Fitting a minibinder to the strands of an MBL fold metallo-hydrolase

An exposed β-strand poses a double problem: its backbone needs hydrogen-bond partners, while the greasy side chains around it need covering. This site, on an MBL fold metallo-hydrolase from Nocardioides, combined such a strand with a patch of phenylalanine, leucine and valine, bordered by polar loops. Every structure and binding outcome here was computed, not measured.

The target sequence was: MKRSFVLTFLGATGTVTGSRFHLESPATQLLVDAGLYQGRKDLRARNWDPFPRDPAALEAIVLTHAHLDHCGYIPRLVKEGFRGRILCTPETAELAAIVLRDSAHLLEEEASYTNDHGYGLHRPALPLYDVGDVENALVHMAPVPLGSTVRVGQDVTASVESPIVV

The 85-residue starting binder was: MRRRRRVTIRGLSRSTQETLRVIFDIIGYDEDDYEFDDNGTLTLFEVDDGDDDDDYIYRFRNGDETTLIFVNRDDREYFRDYLRR

In silico complex, binder last:
């Protein structure tokens, strides 16, 4: 039976091509994917914008892909107050940990390079998140076996039906 | 028998389509409720059985955000006021 839901595409331009989907039932808020904006410099800068919802109000993140376009914002969201569960398959959780640790190292190297050469917008240049932020975020991973049904908040149920591969 | 109403969304990448399939599974939509074409266009079907209290889909834009409201008829008045907050 269908439930009443509000689905919002949290895109940089108001399009439906974003990798951050806010889903709200009468009693529950969740995010489906929390991707990193990539590509042009102006799009990447939007990762620093305040998240348009209260991260602490999110009951869960449902993670569908272990690709930065789908998971790469998670450490920033946890840094900003998300404290719920990150629901995904065990395989996605393992891959996401690798992807996010690599992402943090690259962000730290970029900030370090900018500081050495003095051309960044911040003084000192800061990574969007660091390895410590990733480790804090990974504590929230709650892998769910295939074929399981998981309750999310008071009135939402999510089913894990197949592994999603990068 | 009855004509279905349509709501369409264009320009969806392949990975976005896969994420939306997960979302539709959460909200309880199945293959009779939506489709994707080869060009990245989503079509959402409303079931119209001729009753004024049928389920509805509303589409709104607010700045950079696009919102779809999937209303079960029992919740209709609550969600009609959603955008006024």
């Amino acid at each position: 039976m269908k439930r009443s839901f509000v689905l919002t595409f949290l895109g940089a331009t108001g399009t439906v091509t974003g990798s951050r989907f806010h889903l709200e039932s009468p009693a529950t808020q969740l995010l489906v994917d929390a991707g990193l904006y990539q590509g042009r410099k102006d799009l990447r800068a939007r990762n620093w914008d305040p998240f348009p919802r209260d991260p602490a109000a999110l009951e869960a993140i449902v993670l569908t892909h272990a690709h930065l376009d789908h998971c790469g914002y998670i450490p920033r969201l946890v840094k900003e107050g998300f404290r719920g569960r990150i629901l995904c398959t065990p395989e996605t959780a393992e891959l996401a940990a690798i992807v996010l640790r690599d992402s943090a190292h690259l962000l730290e190297e970029e900030a370090s390079y900018t500081n050495d050469h003095g051309y960044g917008l911040h003084r000192p240049a800061l990574p969007l998140y660091d390895v410590g932020d990733v480790e804090n975020a990974l504590v929230h991973m709650a892998p769910v076996p295939l074929g399981s049904t998981v309750r999310v908040g008071q009135d939402v149920t999510a089913s894990v039906e197949s592994p999603i591969v990068v | 028998m009855r004509r279905r109403r349509r709501v369409t969304i264009r320009g969806l990448s392949r990975s976005t389509q896969e994420t939306l399939r997960v979302i539709f599974d959460i909200i309880g939509y199945d293959e009779d409720d939506y489709e994707f074409d080869d060009n990245g266009t989503l079509t959402l079907f409303e079931v119209d059985d001729g009753d004024d209290d049928d389920d509805y889909i509303y589409r709104f834009r607010n700045g950079d955000e696009t919102t779809l409201i999937f209303v079960n008829r029992d919740d209709r008045e609550y969600f009609r006021d959603y955008l006024r907050r």

The binder's fifth strand paired with the target's Phe5, Leu7 and Phe9. Its first helix lay across the target's Phe21 and Leu23, and its second covered Val6. Each variant was made from the best design so far, the template, and compared with it.

The first variant had isoleucine in place of Glu65, a loop residue that lay against the target's Thr8 and Leu10 and formed a salt bridge with Arg53. Predicted affinity stayed level, and the template was unchanged. Isoleucine only grazed the target's Thr8 and Phe9, while hydrogen bonds rearranged elsewhere. The salt bridge seemed dispensable, perhaps because it was exposed to water.

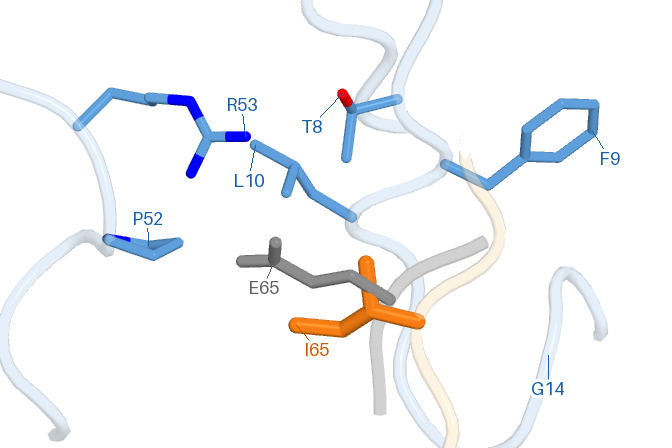
Isoleucine in place of Glu65 near the target's Thr8, Leu10 and Arg53, with the old side chain gray, the new one orange and target residues blue. Throughout, dashed lines are the polar contacts of just the one model drawn; the text counts only contacts that most of the models share.

Next came valine in place of Ile9, in the first strand, which touched the target's Val16. This variant was predicted to bind as well as the template and was not kept. Valine met the target's Phe9 instead, apparently an even exchange of nonpolar contacts.

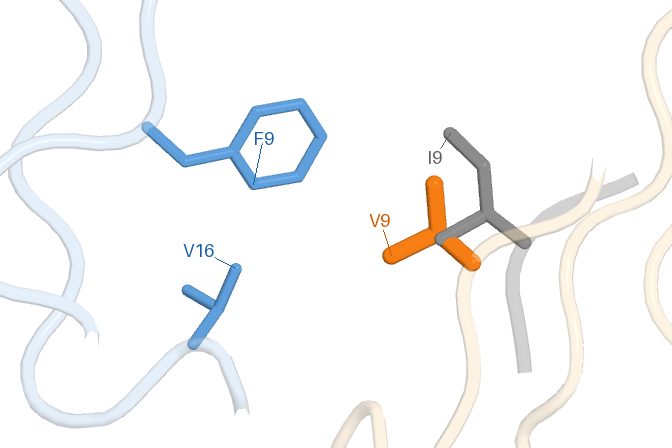
Valine in place of Ile9, with the target's Phe9 and Val16.

Leucine was tried in place of Asp25, a first-helix residue that brushed the target's Ser159. On its own, the substitution appeared neutral for predicted binding and was left behind. Leucine rested on the target's Ser159 and Glu161, polar neighbors that probably offered it little reward.

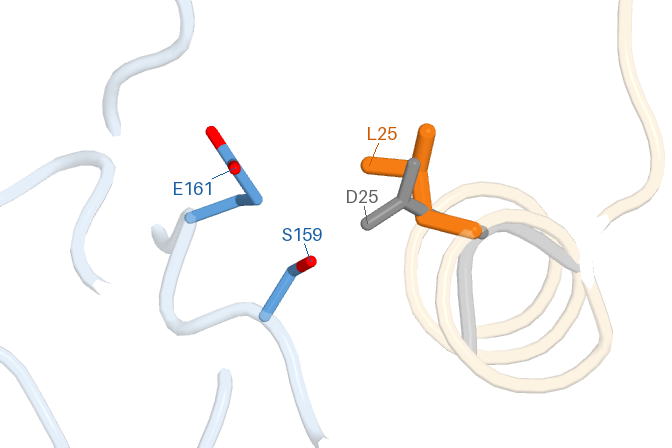
Leucine in place of Asp25, with the target's Ser159 and Glu161.

One variant combined isoleucine in place of Leu12, a loop residue against the target's Val16, with leucine in place of Val71, which grazed Ser4 from the fifth strand. The modelled binder held the target just as firmly, and the template stood. Ile12 found no lasting partner and Leu71 remained marginal, though the binder's Asp25 and Asp75 gained hydrogen bonds that may have compensated.

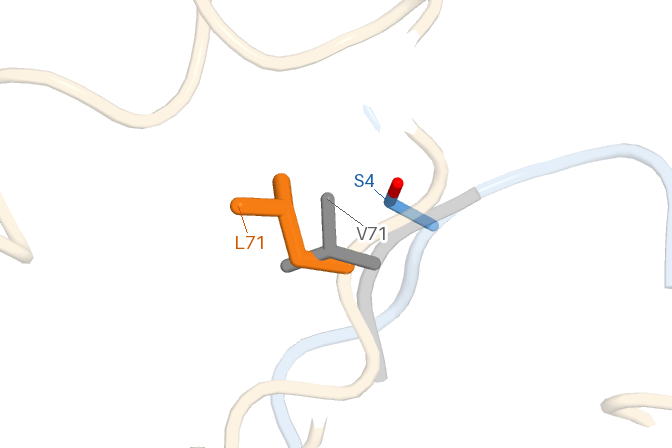
Leucine in place of Val71, with the target's Ser4.

Serine went in place of Asp75, a loop residue that touched and hydrogen-bonded to the target's Ser4. The simulated variant bound as favorably as the template, which stayed. Serine preserved the hydrogen bond, suggesting that it needed no negative charge.

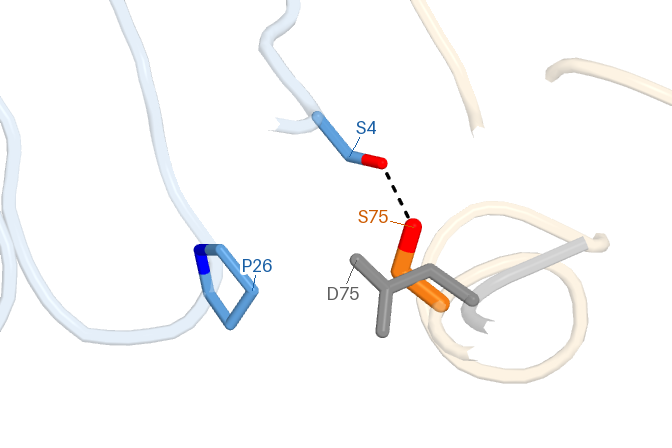
Serine in place of Asp75, with the target's Ser4 and Pro26.

Alanine was put in place of Ile69, which leaned on the target's Val6 from the fifth strand. Predicted affinity rose, and this variant became the template. Alanine made only glancing contact with the target's Phe5 and Val6, so the contacts did not explain the gain. Removing bulk may have let the paired strands settle more comfortably.

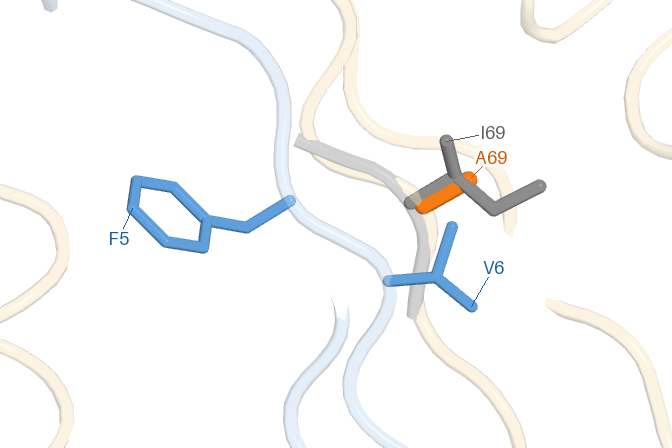
Alanine in place of Ile69, with the target's Phe5 and Val6.

Tyrosine was then tried in place of Phe79, in the second helix, which covered the target's Ser4, Val6 and Pro26. The variant was predicted to bind equally well and was not adopted. The ring stayed on the target's Ser4 and Val6 but left Pro26, and its hydroxyl found no hydrogen-bond partner on the target.

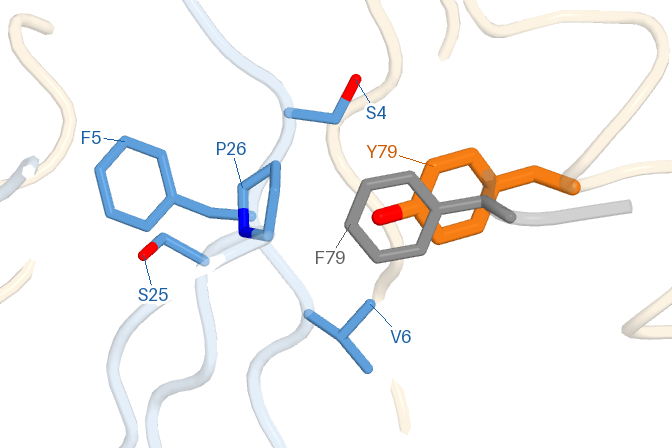
Tyrosine in place of Phe79, with the target's Ser4, Val6 and Pro26.

Another variant had histidine in place of both Phe70 and Tyr82. Phe70, in the fifth strand, touched the target's Met1, Phe5 and Leu7 and bonded backbone to backbone with Phe5. Tyr82, in the second helix, covered the target's Val6 and hydrogen-bonded to Glu24. Together the substitutions disfavored predicted binding and were dropped. His70 kept the backbone bond and touched the target's Lys2 and Phe5, while His82 kept Val6 but lost Glu24. Either the missing bond or a polar ring on a greasy surface could have been responsible.

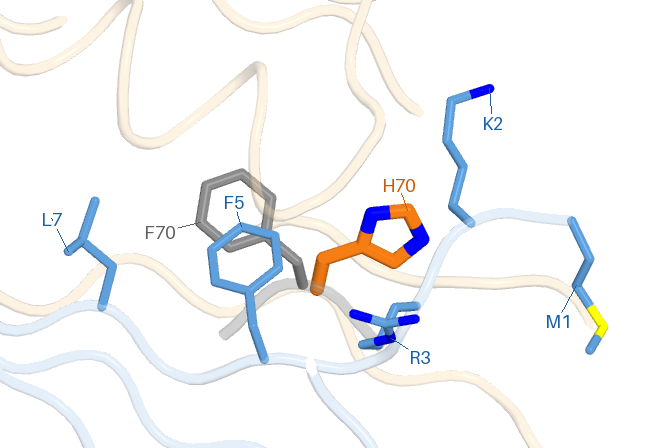
Histidine in place of Phe70, with the target's Met1, Lys2, Phe5 and Leu7.

Proline was tried in place of the same Phe70, with its ring contacts and backbone bond to the target's Phe5. The modelled binder held the target far less firmly, and the template remained. Proline scarcely reached that phenylalanine, the backbone bond vanished, and the binder's Asn72 lost its bond to the target's Ser4. Lacking an amide hydrogen and fitting strands poorly, proline probably unzipped this end of the pairing.

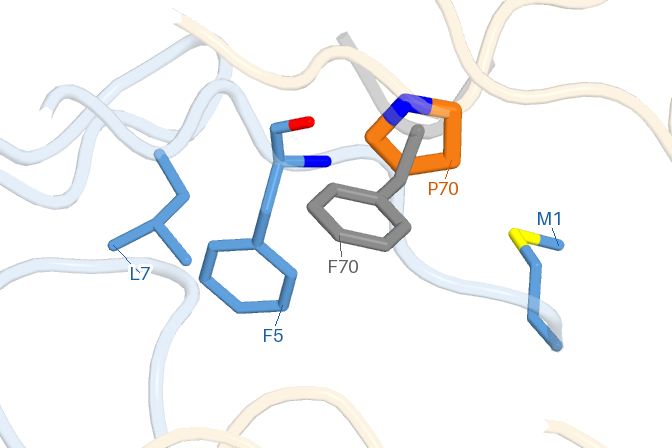
Proline in place of Phe70, with the target's Met1, Phe5 and Leu7.

Alanine went in place of Leu20, which reached from the first helix to the target's Phe9 and Phe21. The simulated variant bound much less favorably and was set aside. Alanine made no sustained contact, and the binder shifted on the target. The leucine had probably filled a space that helped seat the helix.

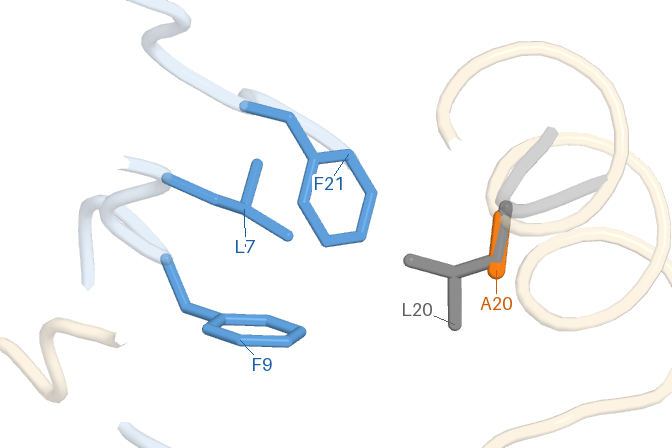
Alanine in place of Leu20, with the target's Leu7, Phe9 and Phe21.

Valine in place of Ile27 was paired with leucine in place of Phe70. Ile27, in the first helix, touched the target's Met1, Phe5 and Leu23, sharing the first two with Phe70. Predicted affinity fell, and neither substitution was kept. Val27 retained the target's Phe5 and Leu23 and added a backbone bond to Arg3, while Leu70 touched Lys2 and Phe5 and stayed paired. Both lost the target's Met1, but their separate effects could not be told apart.

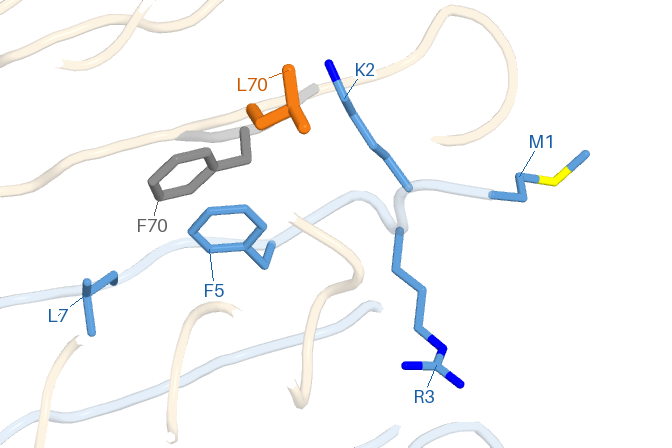
Leucine in place of Phe70, with the target's Met1, Lys2, Phe5 and Leu7.

Methionine was put in place of Val22, a first-helix residue resting on the target's Thr64. The variant was predicted to bind worse, so valine stayed. Methionine kept that contact and extended to the target's Glu161. Confining a flexible, nonpolar chain beside a carboxylate may have cost more than it returned.

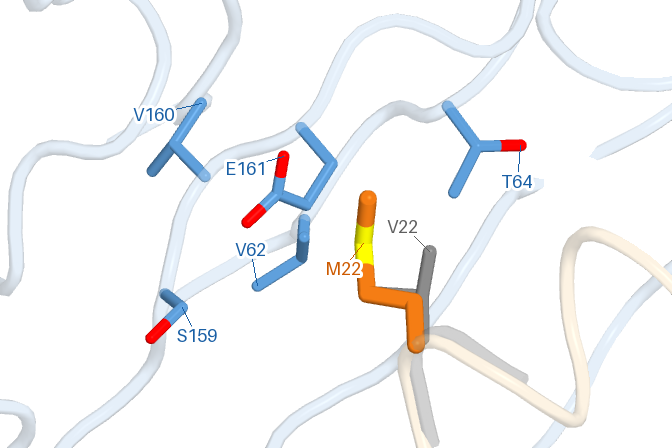
Methionine in place of Val22, with the target's Thr64 and Glu161.

Methionine was also tried in place of Thr16, which touched the target's Ala12 and Phe21 from the same helix. By itself it appeared neutral for predicted binding and was not carried forward. The longer chain lay on the target's Val16, Thr17 and Ser19 instead, suggesting room for more than one arrangement here.

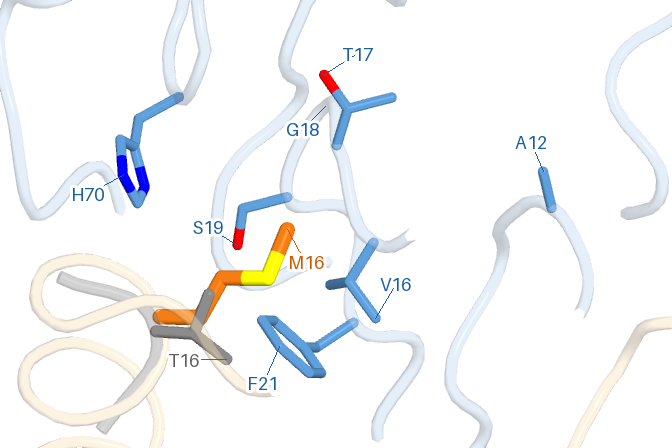
Methionine in place of Thr16, with the target's Ala12, Val16, Thr17, Ser19 and Phe21.

Leucine went in place of Ile27, the helix residue against the target's Met1, Phe5 and Leu23. The modelled binder held the target less firmly, and isoleucine was retained. Like valine before it, leucine kept the target's Phe5 and Leu23 but missed Met1. Since leucine and isoleucine are isomers, shape probably mattered more than hydrophobicity.

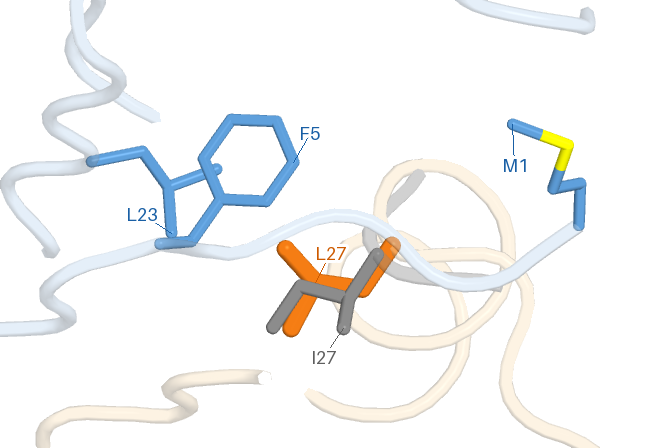
Leucine in place of Ile27, with the target's Met1, Phe5 and Leu23.

Arginine in place of Ile9 was combined with alanine in place of Leu68. Both original residues touched the target's Phe9 in this template, and Leu68, in the fifth strand, also bonded to the backbone of Leu7. The simulated variant bound far less favorably and was discarded. Arg9 still met the target's Phe9, and Ala68 kept its backbone bond but lost its side-chain contact. The binder's Leu20 and Phe70 also came away from the target's Phe9 and Phe5, respectively. A cavity, a charge beside the nonpolar cluster, or both may have loosened the interface.

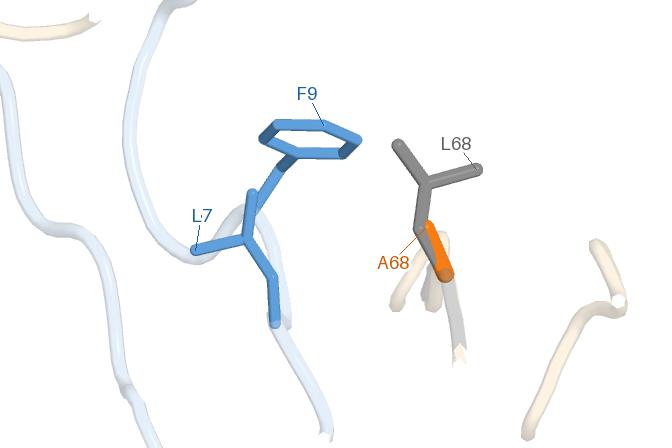
Alanine in place of Leu68, with the target's Leu7 and Phe9.

Valine in place of Thr19 came with isoleucine in place of Phe70. Thr19, in the first helix, touched the target's Phe21 and hydrogen-bonded to Asp33 and Thr64, while Phe70 covered Met1, Phe5 and Leu7. Predicted affinity rose, and the pair entered the template. Val19 kept only the contact with the target's Phe21, and Ile70 only the backbone bond to Phe5. Elsewhere, the binder's Tyr56 engaged the target's Lys2, while its Asp64 lost a salt bridge to Arg46. Valine may have avoided the cost of burying a hydroxyl, and β-branched isoleucine may have steadied the strand, but neither was tested alone.

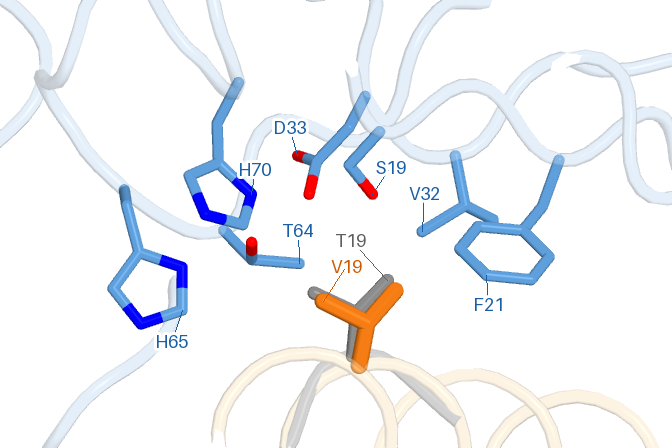
Valine in place of Thr19, with the target's Phe21, Asp33 and Thr64.

Isoleucine was tried in place of Leu20, which now only brushed the target's Leu7, Phe9 and Phe21. The variant was predicted to bind worse, and leucine stayed. Isoleucine pressed on the target's Phe9, but among other rearrangements the binder's Ile26 and Leu68 lost the target's Leu23 and Leu7, respectively. Taken with the alanine result, this suggested that leucine's size and shape both helped position its neighbors.

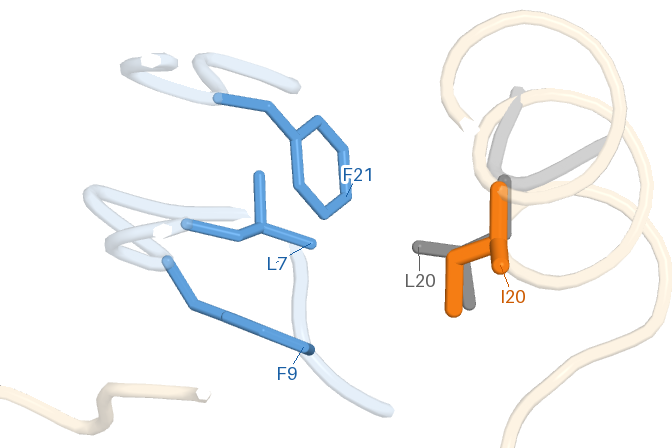
Isoleucine in place of Leu20, with the target's Leu7, Phe9 and Phe21.

The best design therefore had valine in place of Thr19, alanine in place of Ile69 and isoleucine in place of Phe70. It was predicted to bind better than the starting binder, with a confidently modelled interface.

Its sequence was: MRRRRRVTIRGLSRSTQEVLRVIFDIIGYDEDDYEFDDNGTLTLFEVDDGDDDDDYIYRFRNGDETTLAIVNRDDREYFRDYLRR

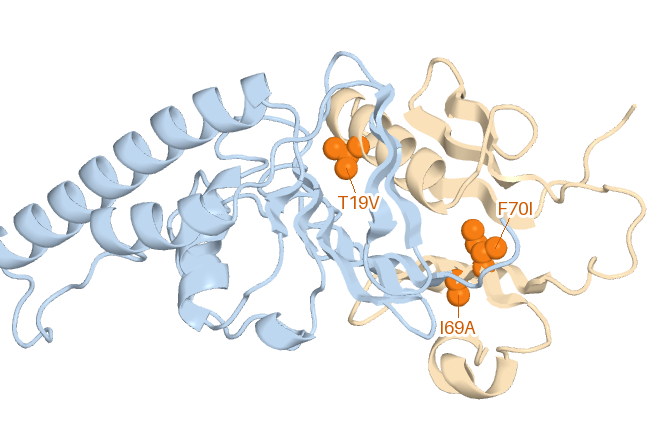
The final complex, with the target pale blue, the binder pale orange and the side chains that differ from the start as orange spheres.

Overall, the predictions favored an unbroken strand pairing, from the binder's Thr66, Leu68 and residue 70 to the target's Phe9, Leu7 and Phe5. They preferred a small side chain at binder position 69 and disfavored proline at 70. An aromatic ring was not essential at 70, where isoleucine served alongside Val19. Leucine at 68 looked worth keeping, although its removal was never tested alone.

On the first helix, the predictions favored closely fitted aliphatic side chains: leucine at 20, valine at 22 and isoleucine at 27. The binder's Ile23 and Ile26, never varied, completed the cover around the target's Leu23. Modelled binding tolerated the single substitutions tried at binder positions 9, 16, 25, 65, 75 and 79, but gained nothing from them. The changes to avoid were those that interrupted the backbone pairing, hollowed out the nonpolar cluster or reshaped its side chains, even when they added a contact.